The starting design was a 64-residue minibinder set against the damage-inducible protein DinB. All the structures and outcomes here came from computation, and none from experiment.

The target sequence: MFRSKNDFITQYRQEGETTLACIRELTDESLTQAITELDRTLGELTWHIVQSLGAFAERAGVSVEGANYSSSMPETKAEILEEAEKVVNNTLAAYEASLTDENLNDDVDFFGHNLAKGALLYSNITHLAHHRGQMTVLMRQADLKVPGIYGPSRDSE

The starting binder: SDYDFEKMTVEELRELFEELMKKKNYKNYLVMLDLREYLKEKVAEDPGDEEVVELYARVDFYIP

Backbone model:
Amino acid sequence: MFRSKNDFITQYRQEGETTLACIRELTDESLTQAITELDRTLGELTWHIVQSLGAFAERAGVSVEGANYSSSMPETKAEILEEAEKVVNNTLAAYEASLTDENLNDDVDFFGHNLAKGALLYSNITHLAHHRGQMTVLMRQADLKVPGIYGPSRDSE
Amino acid sequence: SDYDFEKMTVEELRELFEELMKKKNYKNYLVMLDLREYLKEKVAEDPGDEEVVELYARVDFYIP
């Protein structure tokens, strides 16, 4: 649970930048990469991440322009990246403008669960980290470069 | 799938989702995937249907 606005903003900025770095390495061809036909493709997984960032912001009490669960997946990497940059930047700005240490204790609804806003924002980070981990595995299978996440990778410099 | 989602209301689909979540086995996982794809199509057809969008978001969140 986040109890400090600054702690959340610092981490969210870093997580957003790292996620955008991964998306920049995608190609149109890689969007169909999957382990099995029953699993999300790399494109579907990336889009799920992008939609979720918008959805978490809405449930935290901020409305931003950008992808959410009502948005359809774009056909190209370039369009996905554009939407990802939009949602990351817009949510970060909205969080900076609206969050306070005090309002992190406000109750919000998440799929019928009543929880503190700081707990919702923590779930935003863990959800992103979970799916980004899946994304990096698929990127390796597609022979893409994978940037460093919390430290260097074999493709770093 | 054994379900005809087209003949179910949004509330019936929500009750199905809650039932599927009681046992996290492969049969229920396959039904969850079918339900997600059905809801995704309904969202694309009517992005303003807030109940359907909410259920789609919920189902999609619990798929790995």

The binder's third helix lay across the target, with V53, E54, Y56, A57, R58 and F61 resting on a surface that included the target's Y69, F110 and F111. Its D60 met the target's R40 and H48, and its tail hydrogen-bonded to that same arginine. From the second helix, L33 and V43 reached the target's L38 and S70.

We began with A57M, where the binder's alanine sat against the target's Y69 and F111. This mutant was predicted to bind about as strongly as the start, which we kept. Methionine touched the same rings, and the binder's D60 gained a hydrogen bond to the target's Y69. There seemed to be room for a longer side chain, but no reward.

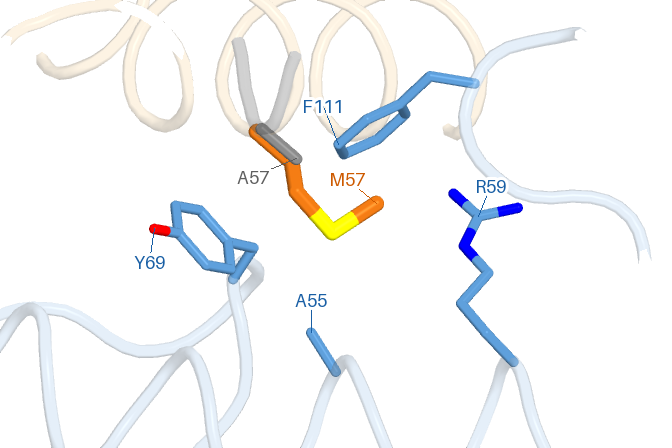
A57M beside the target's Y69 and F111, with the old side chain gray, the new one orange and target residues blue. These views use one predicted model apiece and draw its polar contacts as dashes; only those that persist from model to model count as bonds in the text.

In R58Y, the old arginine leaned on the target's F111 and hydrogen-bonded to its backbone. The substitution appeared to boost predicted binding, and this became the best design so far. Tyrosine gave up that hydrogen bond but stayed against F111, perhaps because one aromatic ring suited another. The bond from the binder's D60 to the target's Y69 appeared again, though it had brought no gain with A57M.

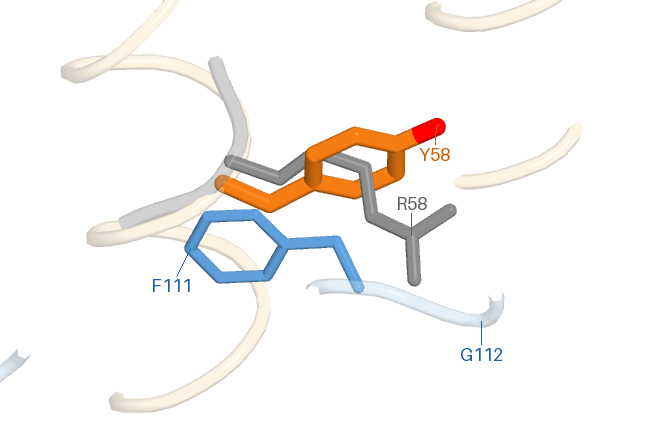
R58Y with the target's F111 and G112.

Next came E54D, F61M and P64Q. The binder's E54 paired with the target's R59 and touched F111, F61 nestled among the target's F56, F110, F111 and H127, and P64's backbone bonded to the target's R40. The bottom line was little change in predicted binding, so we carried none forward. D54 kept only the salt bridge, M61 added the target's S52, and Q64 traded R40 for the target's H130 and Q134. Gains and losses may have cancelled.

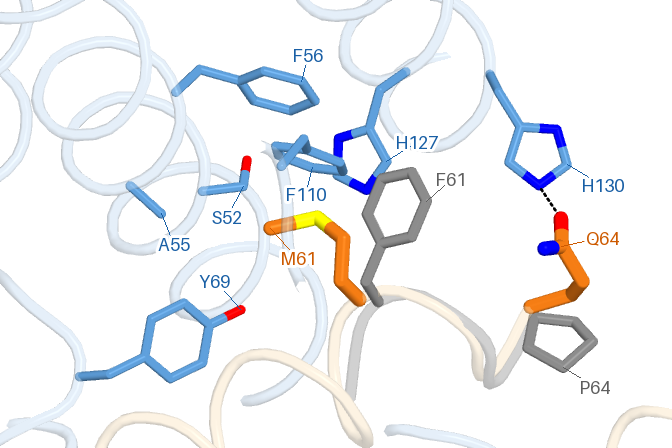
F61M and P64Q among the target's S52, F56, F110, H127 and H130.

D60Q replaced an aspartate that formed a salt bridge with the target's R40 and hydrogen bonds with R40, H48 and Y69. The computed outlook for binding was far worse. Glutamine merely rested on H48 and Y69, and the binder's L30 and L33 came away from the target's L38. A short, charged side chain was probably what held that polar network together.

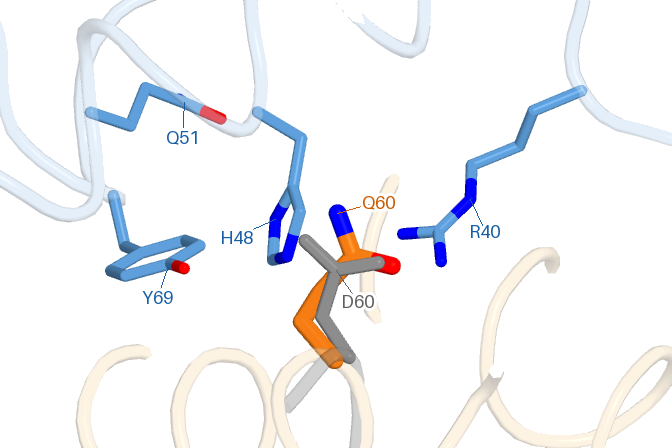
D60Q with the target's R40, H48, Q51 and Y69.

Then we had L30I, F61R and I63E. The leucine touched the target's L38, the phenylalanine occupied its aromatic pocket, and the isoleucine's backbone bonded to its R40. Predicted affinity fell sharply. No reliable bound arrangement emerged, so there were no contacts to read. Burying a charge at 61 was a plausible cause, but it was never tested alone.

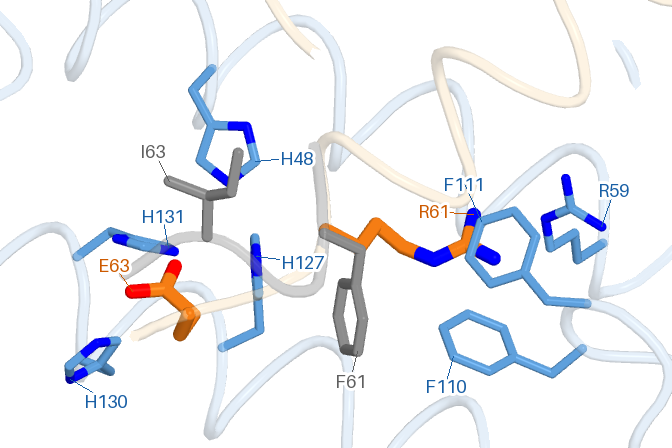
F61R and I63E, overlaid on the earlier design's pose, near the target's F110, F111, H127 and H130.

E54D, F61M and P64D revisited the binder residues that met the target's R59, aromatic pocket and R40, respectively. This mutant was expected to bind more strongly, and all three substitutions entered the best design so far. D54 and M61 behaved as before, while D64 both kept the backbone bond to R40 and hydrogen-bonded to the target's H130 and Q134. Only position 64 differed from the earlier glutamine version, so aspartate made the difference between them, perhaps by reaching the new partners without releasing the old one.

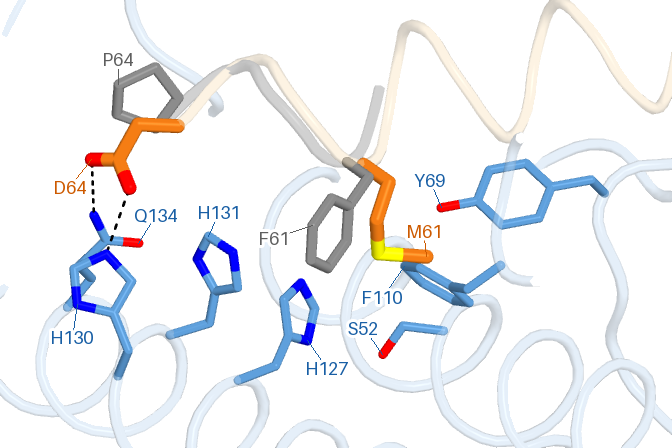
F61M and P64D with the target's S52, F110, H127, H130 and Q134.

Among D2N, D34E and Y56F, only the tyrosine had a steady partner, the target's Y69. The set appeared neutral in the prediction and was left behind. Phenylalanine lay on Y69 too, and the other two stayed off the target, suggesting that the hydroxyl at 56 was dispensable.

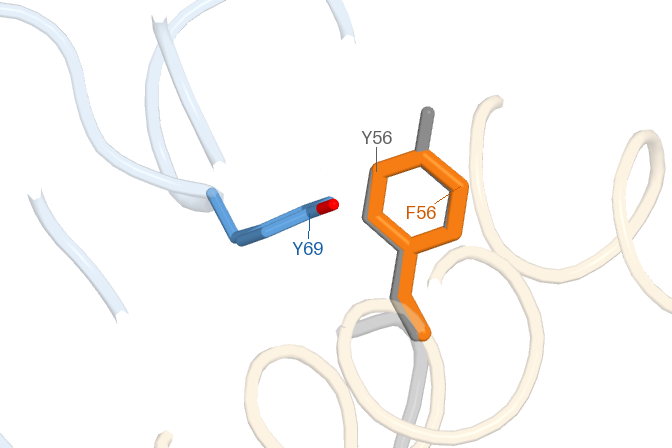
Y56F against the target's Y69.

We then combined K23N, Y58E and D64Q. The lysine had no lasting contact, the tyrosine lay on the target's F111, and the aspartate linked the target's R40, H130 and Q134. The result was much poorer predicted binding. E58 put a charge against F111, Q64 again let go of R40, and the binder's M61 lost the target's F110. Both interface substitutions may have contributed.

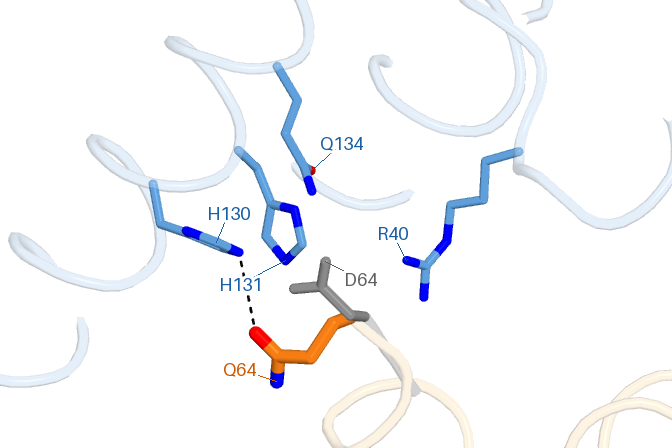
D64Q with the target's R40, H130, H131 and Q134.

In Y29F, V43A and D64N, the tyrosine had grazed the target's L38, the valine had rested on its S70, and the aspartate had held the tail's hydrogen bonds. The modelled outlook for binding was worse. F29 had no steady partner, neither A43 nor the binder's V53 packed on S70, and N64 only brushed its neighbours. Asparagine matches aspartate in size, so the missing charge may have mattered, though the loosening around S70 could have too.

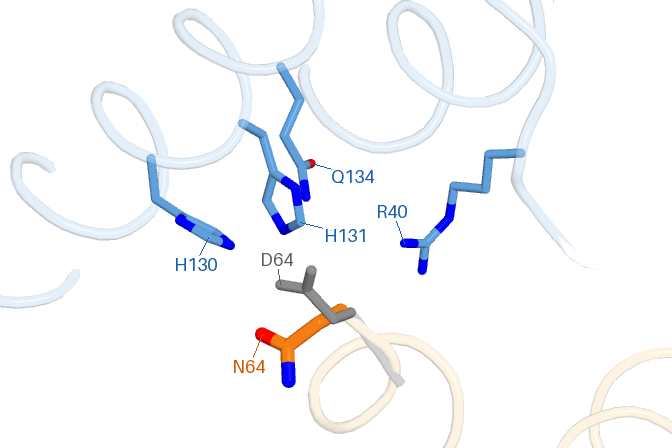
D64N near the target's R40, H130, H131 and Q134.

D54V replaced the binder's salt-bridge partner for the target's R59. It was predicted to preserve affinity, and we stayed with aspartate. Valine packed against the target's F111 instead, while the binder's M61 lost the target's H127. Apparently a hydrophobic contact could stand in for the ion pair.

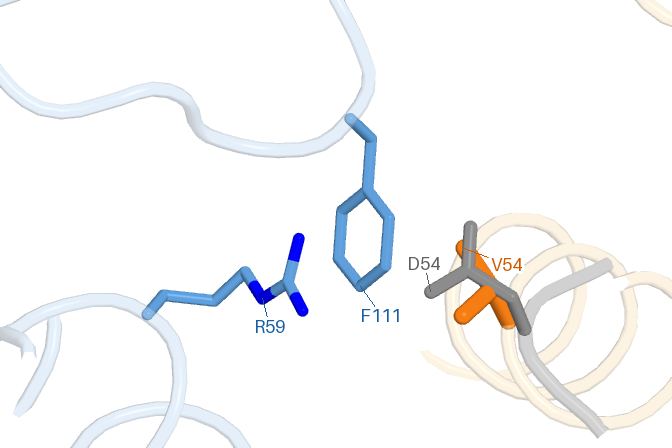
D54V with the target's R59 and F111.

R36D reversed a positive charge on the binder that sat close to the target's positive R40. This mutant was expected to bind far less strongly. The aspartate found no steady partner, and the binder's D64 lost its backbone bond to R40, although I63 now packed there. Removing an apparent repulsion may have disturbed the arrangement around R40, but the contacts did not fully explain so large a drop.

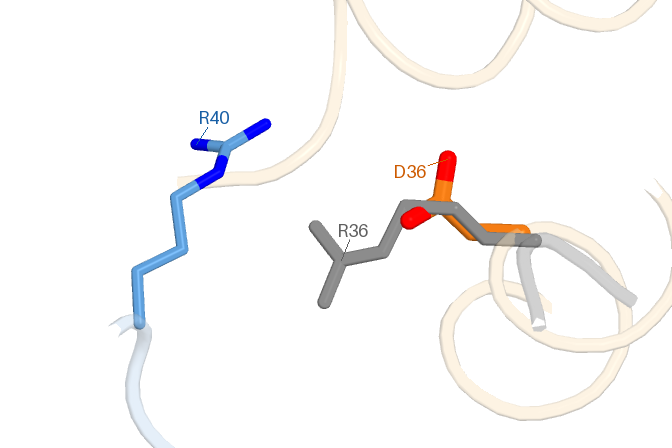
R36D and the target's R40.

With D54R, A57T and Y62L, the old residues had respectively paired with the target's R59, rested on its Y69 and F111, and skimmed its F110, F111 and H113. The combination appeared to compromise predicted binding. R54 touched F111 but faced R59 with a like charge, T57 kept alanine's partners, and L62 had none. The binder's M61 shifted from the target's S52 and H127 toward A55. Repulsion was one candidate cause, since simply losing the salt bridge had been tolerated.

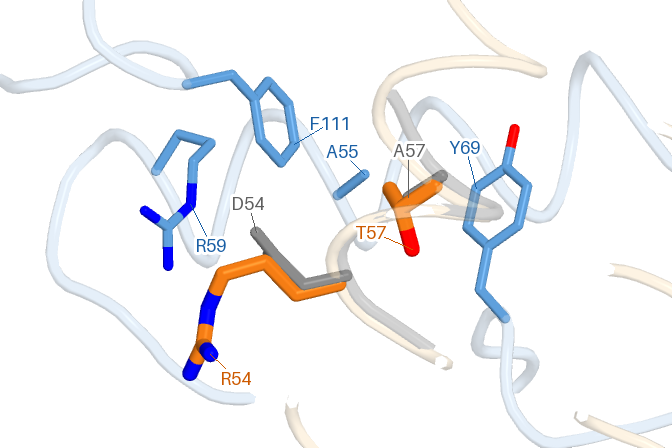
A57T and D54R with the target's A55, R59, Y69 and F111.

Next were P47Y, M61L and D64Y. The proline lightly touched the target's S70, the methionine filled its aromatic pocket, and the aspartate bonded to its R40, H130 and Q134. Predicted binding came out much poorer. Y47 gained contacts along the target's S70 to S72, but the binder's V43 and V53 left S70. L61 kept only the target's S52 and F111, and Y64 lay on its H127 and H130 without the hydrogen bonds. The new contacts probably could not repay those losses.

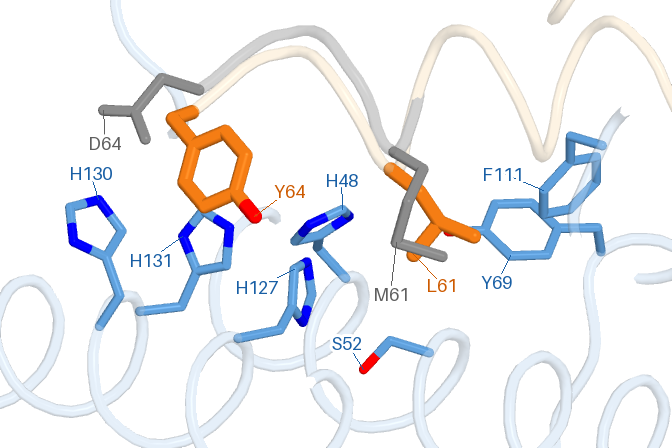
M61L and D64Y among the target's S52, F111, H127 and H130.

K40P, D60A and D64N changed a lysine that grazed the target's E44 and both aspartates that held its R40. The computed outlook was strongly negative. A60 kept only packing on the target's Y69, N64 made glancing contacts, and P40 had no steady partner. Losing the polar network likely hurt, and proline may also have strained the binder's second helix.

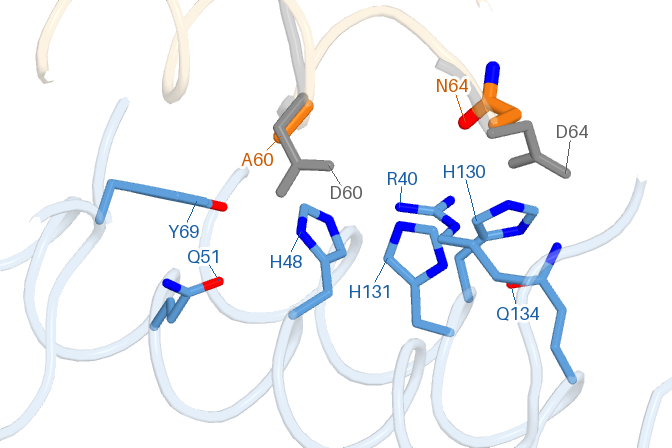
D60A and D64N with the target's R40, H48, Y69, H130 and Q134.

V53A, Y56N and D60A altered residues that all lay on the target's Y69, with the valine also touching its S70 and the aspartate bonding to its R40 and H48. Predicted affinity was far lower. No trustworthy pose was found, perhaps because the smaller side chains gave up packing and polar bonds together.

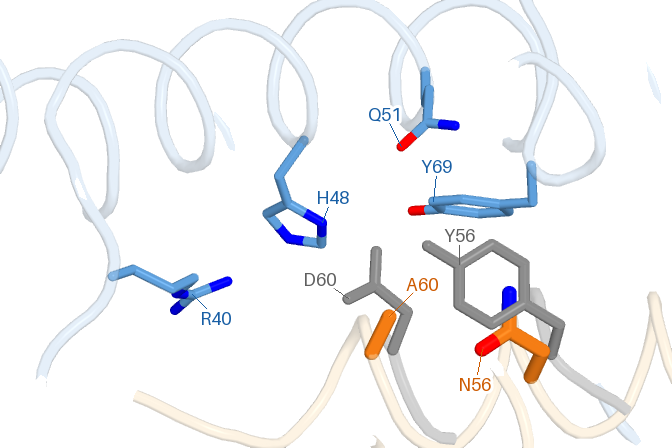
D60A and Y56N near the target's R40, H48, Q51 and Y69.

In L33M, A44K and Y56H, the leucine had packed on the target's L38, the alanine had brushed its S72, and the tyrosine had lain on its Y69. This mutant was predicted to bind far more weakly. H56 and K44 kept those partners, but M33 only grazed L38, the binder's L30 lost it, and D64 lost its backbone bond to the target's R40. That suggested a looser seating, which we could not assign to any one substitution.

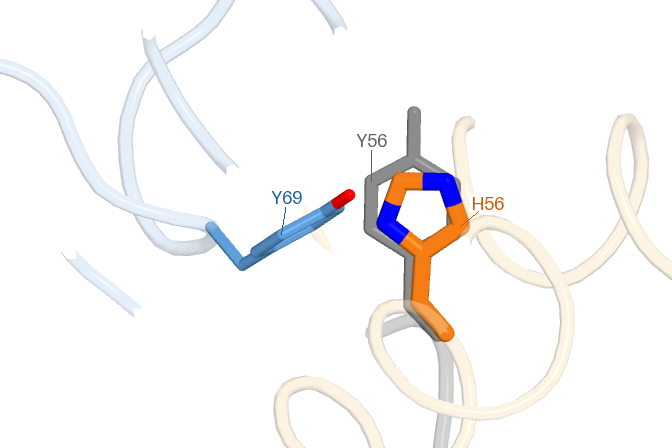
Y56H against the target's Y69.

The best design overall therefore carried E54D, R58Y, F61M and P64D. It had a confidently modelled interface and was predicted to bind far better than the start.

Its sequence: SDYDFEKMTVEELRELFEELMKKKNYKNYLVMLDLREYLKEKVAEDPGDEEVVDLYAYVDMYID

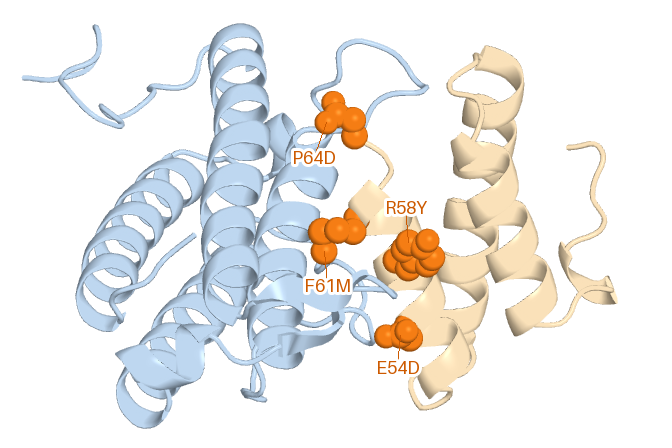
The final complex, with the target pale blue, the binder pale orange and the side chains changed from the start as orange spheres.

So what did this target want? The predictions favored aspartate at binder position 60, tying together the target's R40, H48 and Y69, and another at 64, linking its R40, H130 and Q134. They favored tyrosine at 58 against the target's F111, and methionine or phenylalanine at 61 in the aromatic pocket. The best design also kept an aromatic ring at 56 on the target's Y69, valines at 43 and 53 by its S70, and leucines at 30 and 33 on its L38, though these were only varied alongside other changes. Position 54 accepted an acid or valine, and 57 accepted alanine or methionine.

The clearest things to avoid were glutamine at 60 and aspartate in place of the binder's R36, however awkward that arginine looked. With less certainty, the predictions also argued against uncharged replacements for D64, a positive charge facing the target's R59, and charges at 58 or 61 against its aromatic rings.